# Antibody variants against the PB1 domain of auxin response factor 11

The site on the PB1 domain of Arabidopsis thaliana auxin response factor 11 poses a problem of mixed chemistry. Its strands and loops place acidic and basic side chains beside hydrophobic ones, so a binder must cover nonpolar surface without leaving buried charges unpaired. All structures and binding effects described here are predicted by computation, and none is measured.

Target sequence: RSRIKVQMQGTAVGRAVDLTLLRSYDELIKELEKMFEIEGELSPKDKWAIVFTDDEGDRMLVGDDPWNEFCKMAKKLFIYPSDE

Starting antibody Fv: VH: EVQLVESGGGLVQPGGSLRLSCAASGFTFRVALMNWVRQAPGKGLEWVGEIDSLPGYVTTHYAESVKGRFTISRDDSKNSLYLQMNSLKTEDTAVYYCARQLHDIFGGEFLPIGFSPWGQGTTVTVSS VL: DIVMTQTPLSLSVTPGQPASISCKSSQSLVNSEGFTFLNWVLQKPGQSPQRLIYEASKRSSGVPDRFSGSGSGTDFTLKISRVEAEDVGVYYCMQTRQNTTFGQGTKLEIK

In silico complex, binder last:
């Protein structure tokens, strides 16, 4: 379960990211920013937010758990606008 | 070990007020969509309302039967959900459950896939 | 509000025999992407409700495969292929396309 689906608000087409190629949340954030062409918008400024779901459909925050535990739980990531 | 525990039920006169609490544990409460559902004695389930809390947004929705009288709130620092009930009527007599909405990500949206878990319920009796 | 209508409201079944419960909604529970907002909930005697089926046909974790859900649009069915004593309780269909509503419930008993 190292490859997970990633969807962004307003698109039906998902992407995939392979968590075994990444070593940290910082690397995940940079990969997602490149993938969706939103460099610098997930980390500072917080224009976009990331949540994920596990196998049971529980919504969780990216960054709350140690990286290795996150990689075991995550099934789908969702990126959505958080700026008002 | 996901748990929801309701409390605060009791006997109250018509026109009175009561505040219910739901203590949550074992999941990330601050991004969970939470619900209140009630069940009058010998009757079926009736949805009362919901509160969603995605980063940047907090939204509530209510059943028409309670709109304007009931308020759902949350305190994410205490992992607690609340139901403030005002102007209580005898027809509000019920067991009140809190429940967590689960989601799938489908077509660029969070889509609801039902409630799990449900708490054990707390009883509210509205009677003269 | 979307009205959910269950039939029958009461069902008495000999152990080992099948059971079938129908649920009809006043509006479609399928969106333009094909997602189905129909769930089944079981409340066993003296217990809190529990999710049984979601997205019309998907079993929750721990639900035996003798339970199956089917249907589309406005017509949905829950089937139990071989009823067991632990299956007694009240079954509700439930929609989450709009503000949540439940059917009236179907009480399943063993005769």
């Amino acid at each position: 379960r190292s490859r997970i689906k990633v969807q962004m608000q307003g698109t039906a087409v998902g992407r995939a990211v392979d968590l075994t190629l990444l070593r940290s949340y910082d690397e995940l954030i940079k990969e997602l920013e490149k993938m969706f062409e939103i460099e610098g918008e997930l980390s500072p400024k917080d224009k976009w937010a990331i949540v994920f779901t596990d196998d049971e459909g529980d919504r969780m925050l990216v960054g709350d758990d140690p990286w290795n535990e996150f990689c075991k739980m995550a099934k789908k990531l969702f990126i959505y606008p958080s700026d008002e | 070990e996901v748990q929801l525990v309701e409390s605060g039920g009791g006997l109250v006169q018509p026109g009175g007020s009561l505040r219910l609490s739901c203590a949550a544990s074992g999941f990330t409460f601050r991004v969970a969509l939470m619900n209140w559902v009630r069940q009058a004695p010998g009757k079926g389930l009736e949805w009362v309302g919901e509160i969603d809390s995605l980063p940047g947004y907090v939204t509530t929705h209510y059943a028409e039967s309670v709109k304007g009288r009931f308020t759902i709130s949350r305190d994410d620092s205490k992992n607690s959900l609340y139901l403030q009930m005002n102007s209580l009527k005898t027809e509000d007599t019920a067991v009140y459950y809190c429940a967590r909405q689960l989601h799938d990500i489908f077509g660029g949206e969070f889509l609801p896939i039902g409630f799990s878990p449900w708490g054990q319920g707390t009883t509210v009796t509205v009677s003269s | 509000d979307i009205v959910m209508t269950q039939t029958p409201l009461s069902l008495s079944v000999t152990p080992g025999q099948p059971a079938s419960i129908s649920c009809k909604s006043s509006q479609s529970l399928v969106n333009s992407e094909g997602f189905t907002f129909l769930n089944w909930v079981l409340q066993k005697p003296g217990q809190s409700p529990q999710r049984l089926i979601y997205e019309a046909s998907k079993r929750s974790s721990g639900v035996p495969d003798r339970f199956s859900g089917s249907g589309s649009g406005t017509d949905f069915t829950l089937k139990i292929s071989r009823v067991e004593a632990e299956d007694v309780g009240v079954y509700y269909c439930m929609q989450t396309r709009q503000n949540t509503t439940f059917g009236q419930g179907t009480k399943l008993e063993i005769k």

Numbering is sequential along each chain. Each mutant is built on and compared with the parent sequence, meaning the best design up to that point.

## Heavy-chain L54Y

L54Y is predicted to be damaging. In CDR-H2, L54 rests against target R59 and Y80, whereas the mutant cannot be placed reliably on the target. The larger, rigid ring may not fit the space that leucine fills.

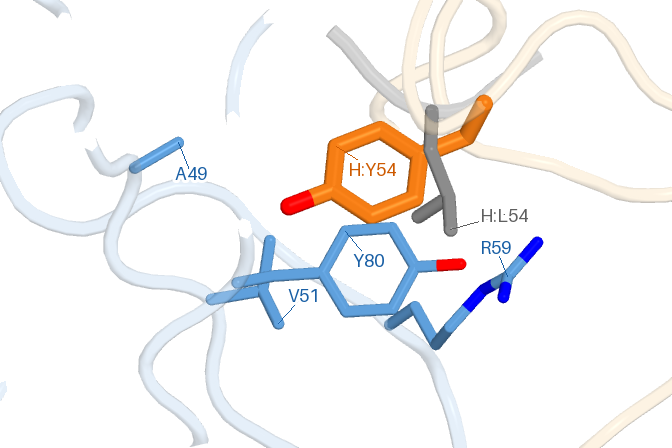
Heavy-chain L54Y, with the old side chain in gray, the new one in orange, and target A49, V51, R59 and Y80 in blue. Dashes in these pictures mark polar contacts in a single prediction; the text follows the consensus of the predictions, so the two can differ.

## Heavy-chain H103W+F106T

H103W+F106T is predicted to be tolerated, but brings no gain and is not kept. In CDR-H3, W103 preserves the histidine's packing against target R59 and its backbone hydrogen bond to target G57, which needs no particular side chain. Heavy-chain position 106 stays peripheral, while neighbouring I105 loses contact with target L77.

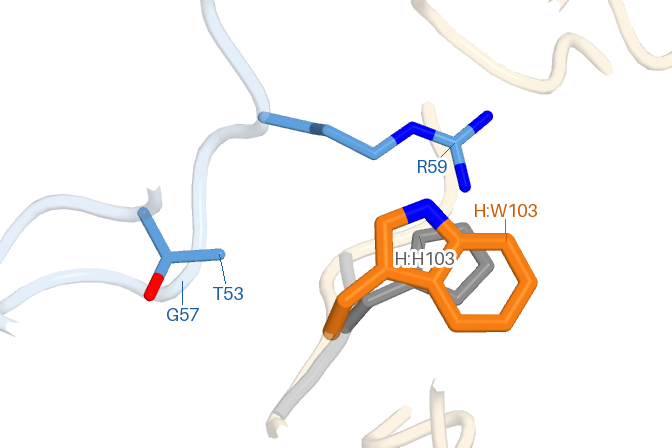
Heavy-chain H103W with target T53, G57 and R59.

## Heavy-chain I113T

The prediction for I113T is damaging. I113 only grazes target E56 and G57, yet the mutant has no dependable binding geometry. Such slight contacts explain little, but a hydrophobic residue here may support the shape of CDR-H3.

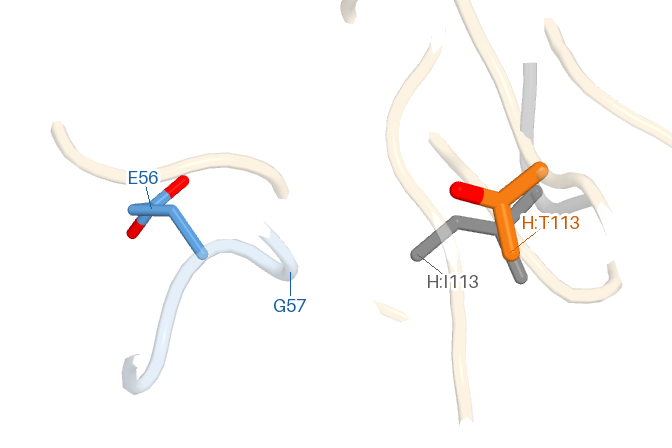
Heavy-chain I113T with target E56 and G57.

## Heavy-chain V31I+L102T

Together, V31I+L102T are predicted to be damaging. In CDR-H1, V31 lies against target R59, M60 and L61 and makes a backbone hydrogen bond to R59, while L102 in CDR-H3 covers target G57. The mutant's placement is uncertain, and neither change can be blamed individually.

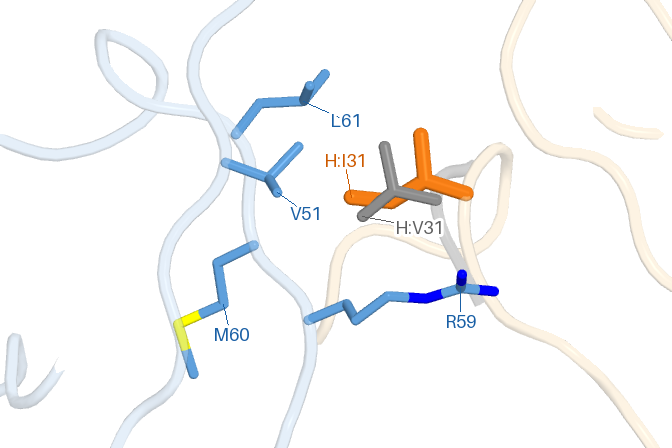
Heavy-chain V31I with target V51, R59, M60 and L61.

## Heavy-chain L102R

A damaging effect is predicted for L102R. The leucine contacts target G57, and no convincing complex emerges with arginine. Although acidic residues flank that glycine, the spot seems to suit a nonpolar side chain better than a long cation.

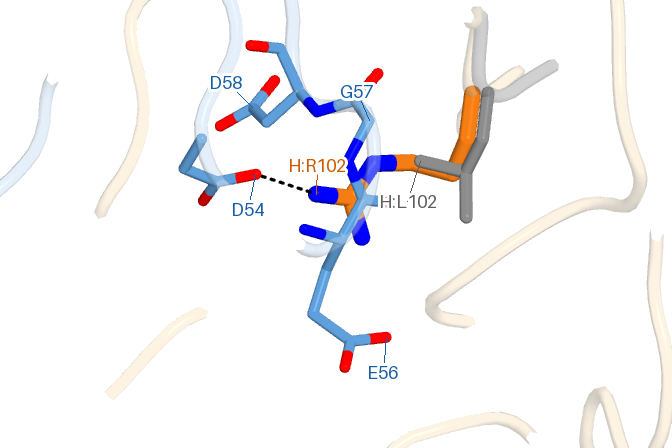
Heavy-chain L102R with target D54, E56, G57 and D58.

## Heavy-chain L54Y+P55F

L54Y+P55F is predicted to be damaging. Both original residues lean on target Y80, and the mutant has no well-defined position on the target. Because L54Y is unfavorable alone, the result shows only that P55F does not rescue it.

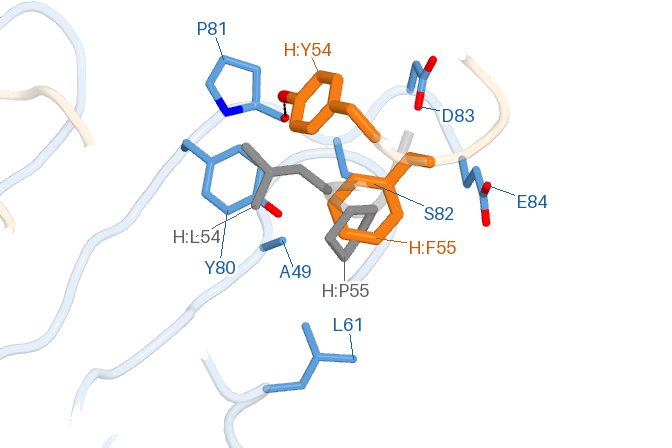
Heavy-chain L54Y+P55F with target A49, L61 and Y80 through E84.

## Heavy-chain Y57R

Y57R is predicted to be advantageous and enters the parent sequence. The CDR-H2 tyrosine merely brushes target P81, D83 and E84, whereas arginine hydrogen-bonds to target Q9 and lies against target Y80. Heavy-chain L54 also gains contact with target V51. Arginine's flexible stem and hydrogen-bonding tip probably reach partners that the ring cannot.

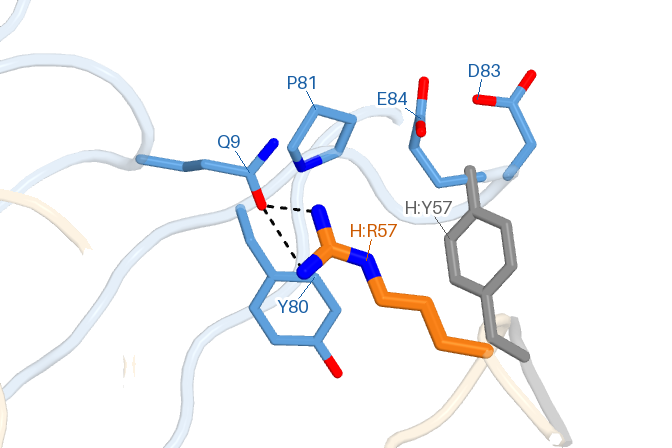
Heavy-chain Y57R with target Q9, Y80, P81, D83 and E84.

## Heavy-chain I105S

For I105S, the predicted effect is severely damaging. In CDR-H3, I105 nestles among target Q7, T53, K76, L77 and F78. Serine keeps the backbone hydrogen bond to K76 but packs only against Q7, probably leaving nonpolar strand surface uncovered. Contacts also shift elsewhere, with heavy-chain R57 coming away from target Y80.

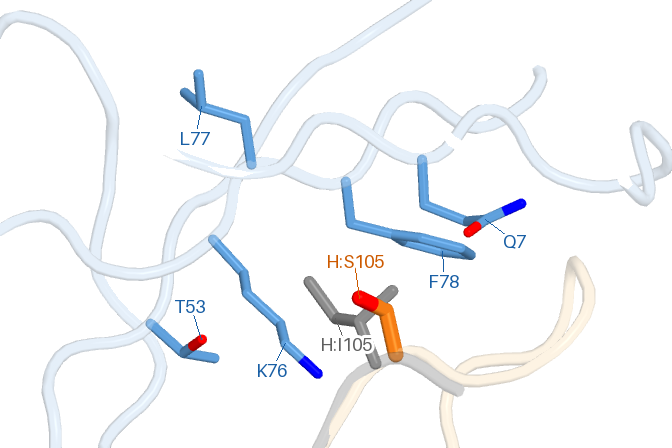
Heavy-chain I105S with target Q7, T53, K76, L77 and F78.

## Heavy-chain H103Y

H103Y is predicted to be damaging. Tyrosine retains the contacts with target G57 and R59, but heavy-chain L54 loses target V51, and heavy-chain P55 loses a backbone hydrogen bond to target Y80. The local contacts do not explain the result, nor does size alone, given the tolerance of H103W+F106T.

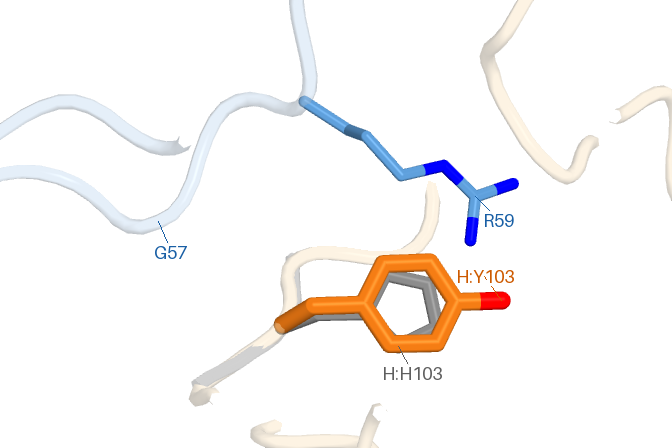
Heavy-chain H103Y with target G57 and R59.

## Heavy-chain A32Y+L102R

A strongly damaging effect is predicted for A32Y+L102R. In the parent sequence, A32 skims target R59 and L102 covers target G57, but the mutant yields no trustworthy complex. L102R is already unfavorable alone. Tyrosine may add crowding, though its effect is not isolated.

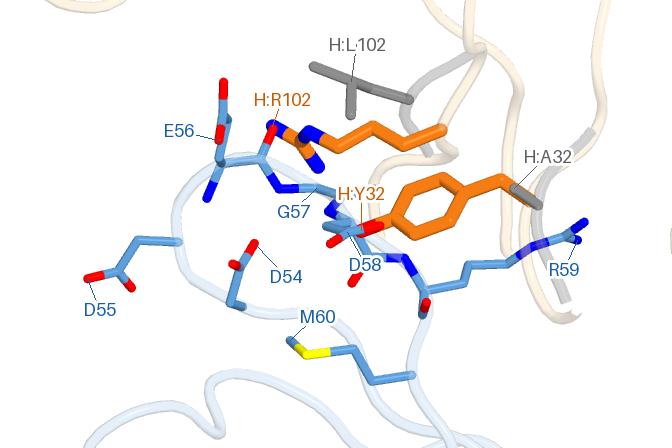
Heavy-chain A32Y+L102R laid onto the earlier design's pose, with target D54 through M60.

## Heavy-chain L102D

L102D is predicted to be highly damaging. It removes the leucine over target G57 and leaves the binding geometry unresolved. Repulsion from target E56 and D58 is plausible, but since arginine also fares poorly, lost nonpolar packing is the likelier common cause.

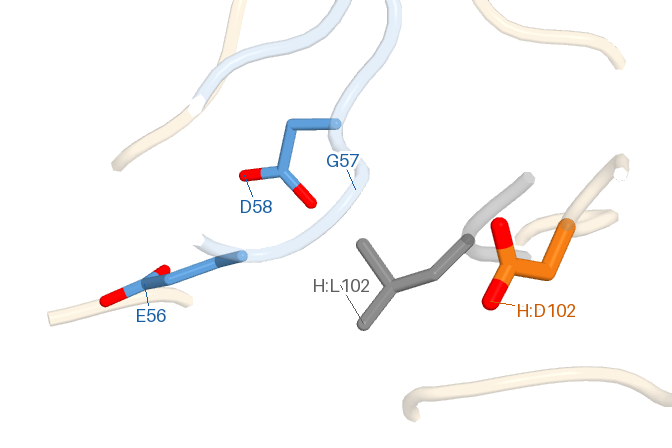
Heavy-chain L102D with target E56, G57 and D58.

## Heavy-chain I113L

Predicted to be advantageous, I113L is carried forward. Isoleucine lightly touches target E56 and G57, and leucine only G57, while heavy-chain H103 loses its packing against target R59. These contacts do not account for the gain. Leucine may keep the hydrophobicity that threonine lacks while fitting the loop better than either β-branched residue.

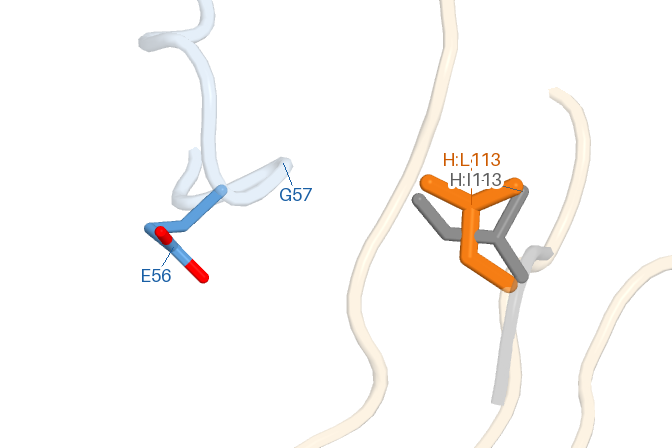
Heavy-chain I113L with target E56 and G57.

## Light-chain K58N

K58N is predicted to be tolerated without benefit, so the parent sequence stands. Neither residue at this CDR-L2 position makes a persistent contact with the target, consistent with the neutral result.

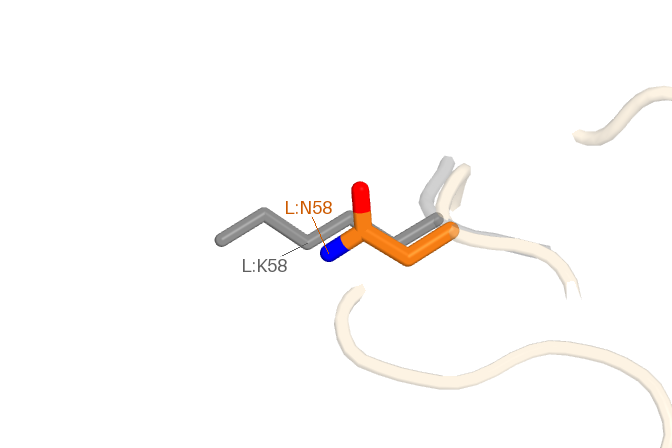
Light-chain K58N, with no target residue close enough to be drawn.

## Heavy-chain L33S + light-chain E33Y

Heavy-chain L33S + light-chain E33Y is predicted to be advantageous, and both changes join the parent sequence. Heavy-chain position 33 has only marginal contact with target R59 before and after, and light-chain position 33 has no stable target contact in either form. Heavy-chain S53, however, gains a backbone hydrogen bond to target R59. The smaller serine may let CDR-H2 settle, but neither change can be credited alone.

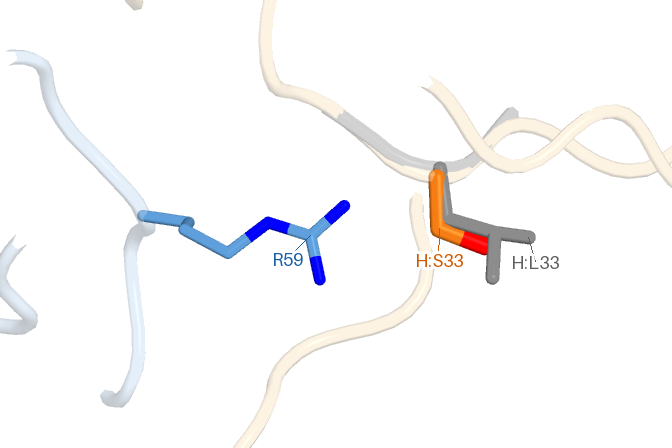
Heavy-chain L33S with target R59.

## Heavy-chain R100N

The change R100N is predicted to be tolerated, with no net gain, and is not adopted. Arginine's salt bridge to target D58 gives way to a glancing contact. New packing may compensate, as heavy-chain R57, L102 and H103 meet target D83, D58 and R59, respectively.

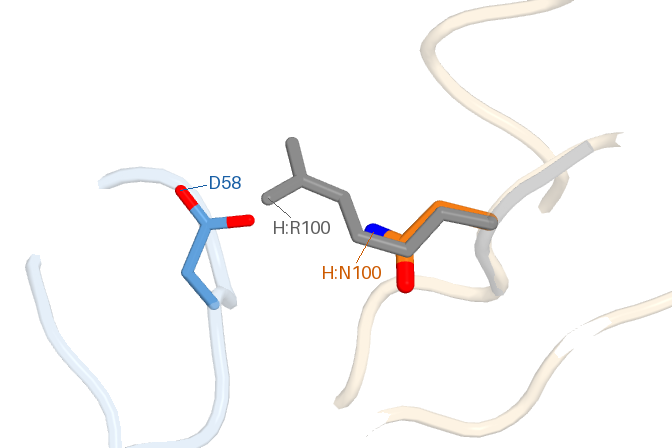
Heavy-chain R100N with target D58.

## Heavy-chain G56H+L113I

G56H+L113I is predicted to be severely damaging. The backbone of G56 in CDR-H2 hydrogen-bonds to that of target D83 and E84, whereas histidine only brushes target S82 and D83, and neighbouring packing rearranges. Glycine may permit a conformation that histidine disfavors. L113I also reverses an earlier favorable change, so the loss cannot be assigned wholly to G56H.

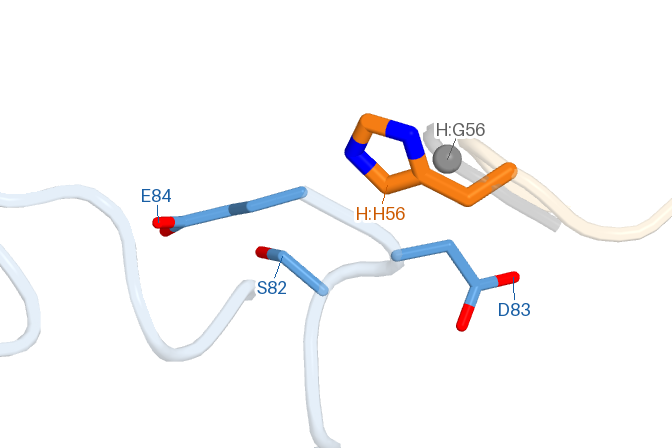
Heavy-chain G56H with target S82, D83 and E84.

## Heavy-chain T28I+A32F

The predicted effect of T28I+A32F is strongly damaging. In CDR-H1, T28 sits against target M60 and L61 and A32 just reaches target R59, while the mutant cannot be positioned with confidence. Both mutants with an aromatic residue at position 32 fare badly, suggesting limited room, but each carries a second change.

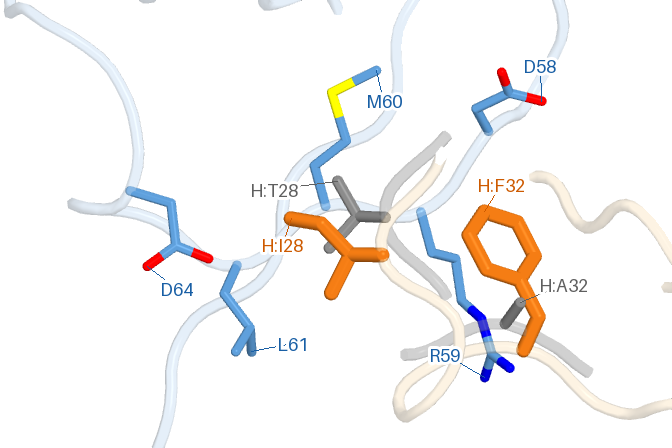
Heavy-chain T28I+A32F with target D58, R59, M60, L61 and D64.

## Heavy-chain D104A

D104A is predicted to be highly damaging. The aspartate forms a salt bridge with target K76, whereas alanine makes no lasting target contact. Heavy-chain G107 and G108 also lose backbone hydrogen bonds to target Q7 and G10, respectively. The charge pair probably anchors the tip of CDR-H3, and added packing by heavy-chain L102 and H103 does not make up for it.

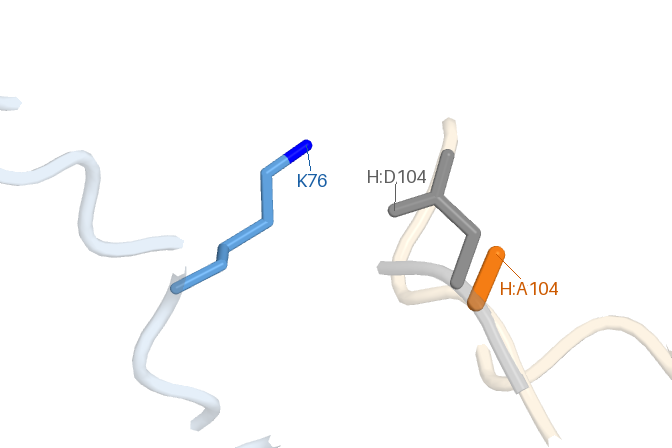
Heavy-chain D104A with target K76.

## Heavy-chain L33S+Y57R+I113L + light-chain E33Y

The best design overall combines heavy-chain L33S+Y57R+I113L with light-chain E33Y. It is predicted to be far better than the starting Fv, and its interface is modelled with confidence.

Final sequence: VH: EVQLVESGGGLVQPGGSLRLSCAASGFTFRVASMNWVRQAPGKGLEWVGEIDSLPGRVTTHYAESVKGRFTISRDDSKNSLYLQMNSLKTEDTAVYYCARQLHDIFGGEFLPLGFSPWGQGTTVTVSS VL: DIVMTQTPLSLSVTPGQPASISCKSSQSLVNSYGFTFLNWVLQKPGQSPQRLIYEASKRSSGVPDRFSGSGSGTDFTLKISRVEAEDVGVYYCMQTRQNTTFGQGTKLEIK

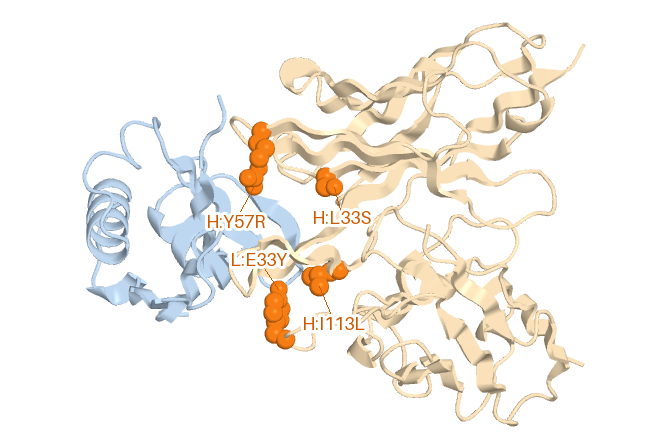
The whole final complex, with the target in pale blue, the binder in pale orange, and side chains that differ from the start as orange spheres.

## What the target wants from a binder

The predictions favor an interface carried by the heavy chain. In CDR-H3, they call for an acid at 104 opposite target K76, a substantial hydrophobic side chain at 105 against target T53 and F78, and leucine at 102 over target G57. Leucine is also preferred at heavy-chain 113, despite scant target contact.

In CDR-H2, they favor leucine at 54 against target V51, R59 and Y80, arginine at 57 reaching target Q9 and Y80, and probably glycine at 56. Heavy-chain T28 and V31 cover target M60 and L61. Heavy-chain R30 and D52 pair with target D64 and R59, respectively, and heavy-chain F110 contacts target V51, R59 and F78, although these three positions are untested. Not every charge pair appears essential, since the one at heavy-chain 100 is replaceable.

Within the heavy chain, the predictions argue against either charge at 102, small polar residues at 105 or 113, tyrosine at 54 or 103, removal of the acid at 104 and, less certainly, aromatic bulk at 32.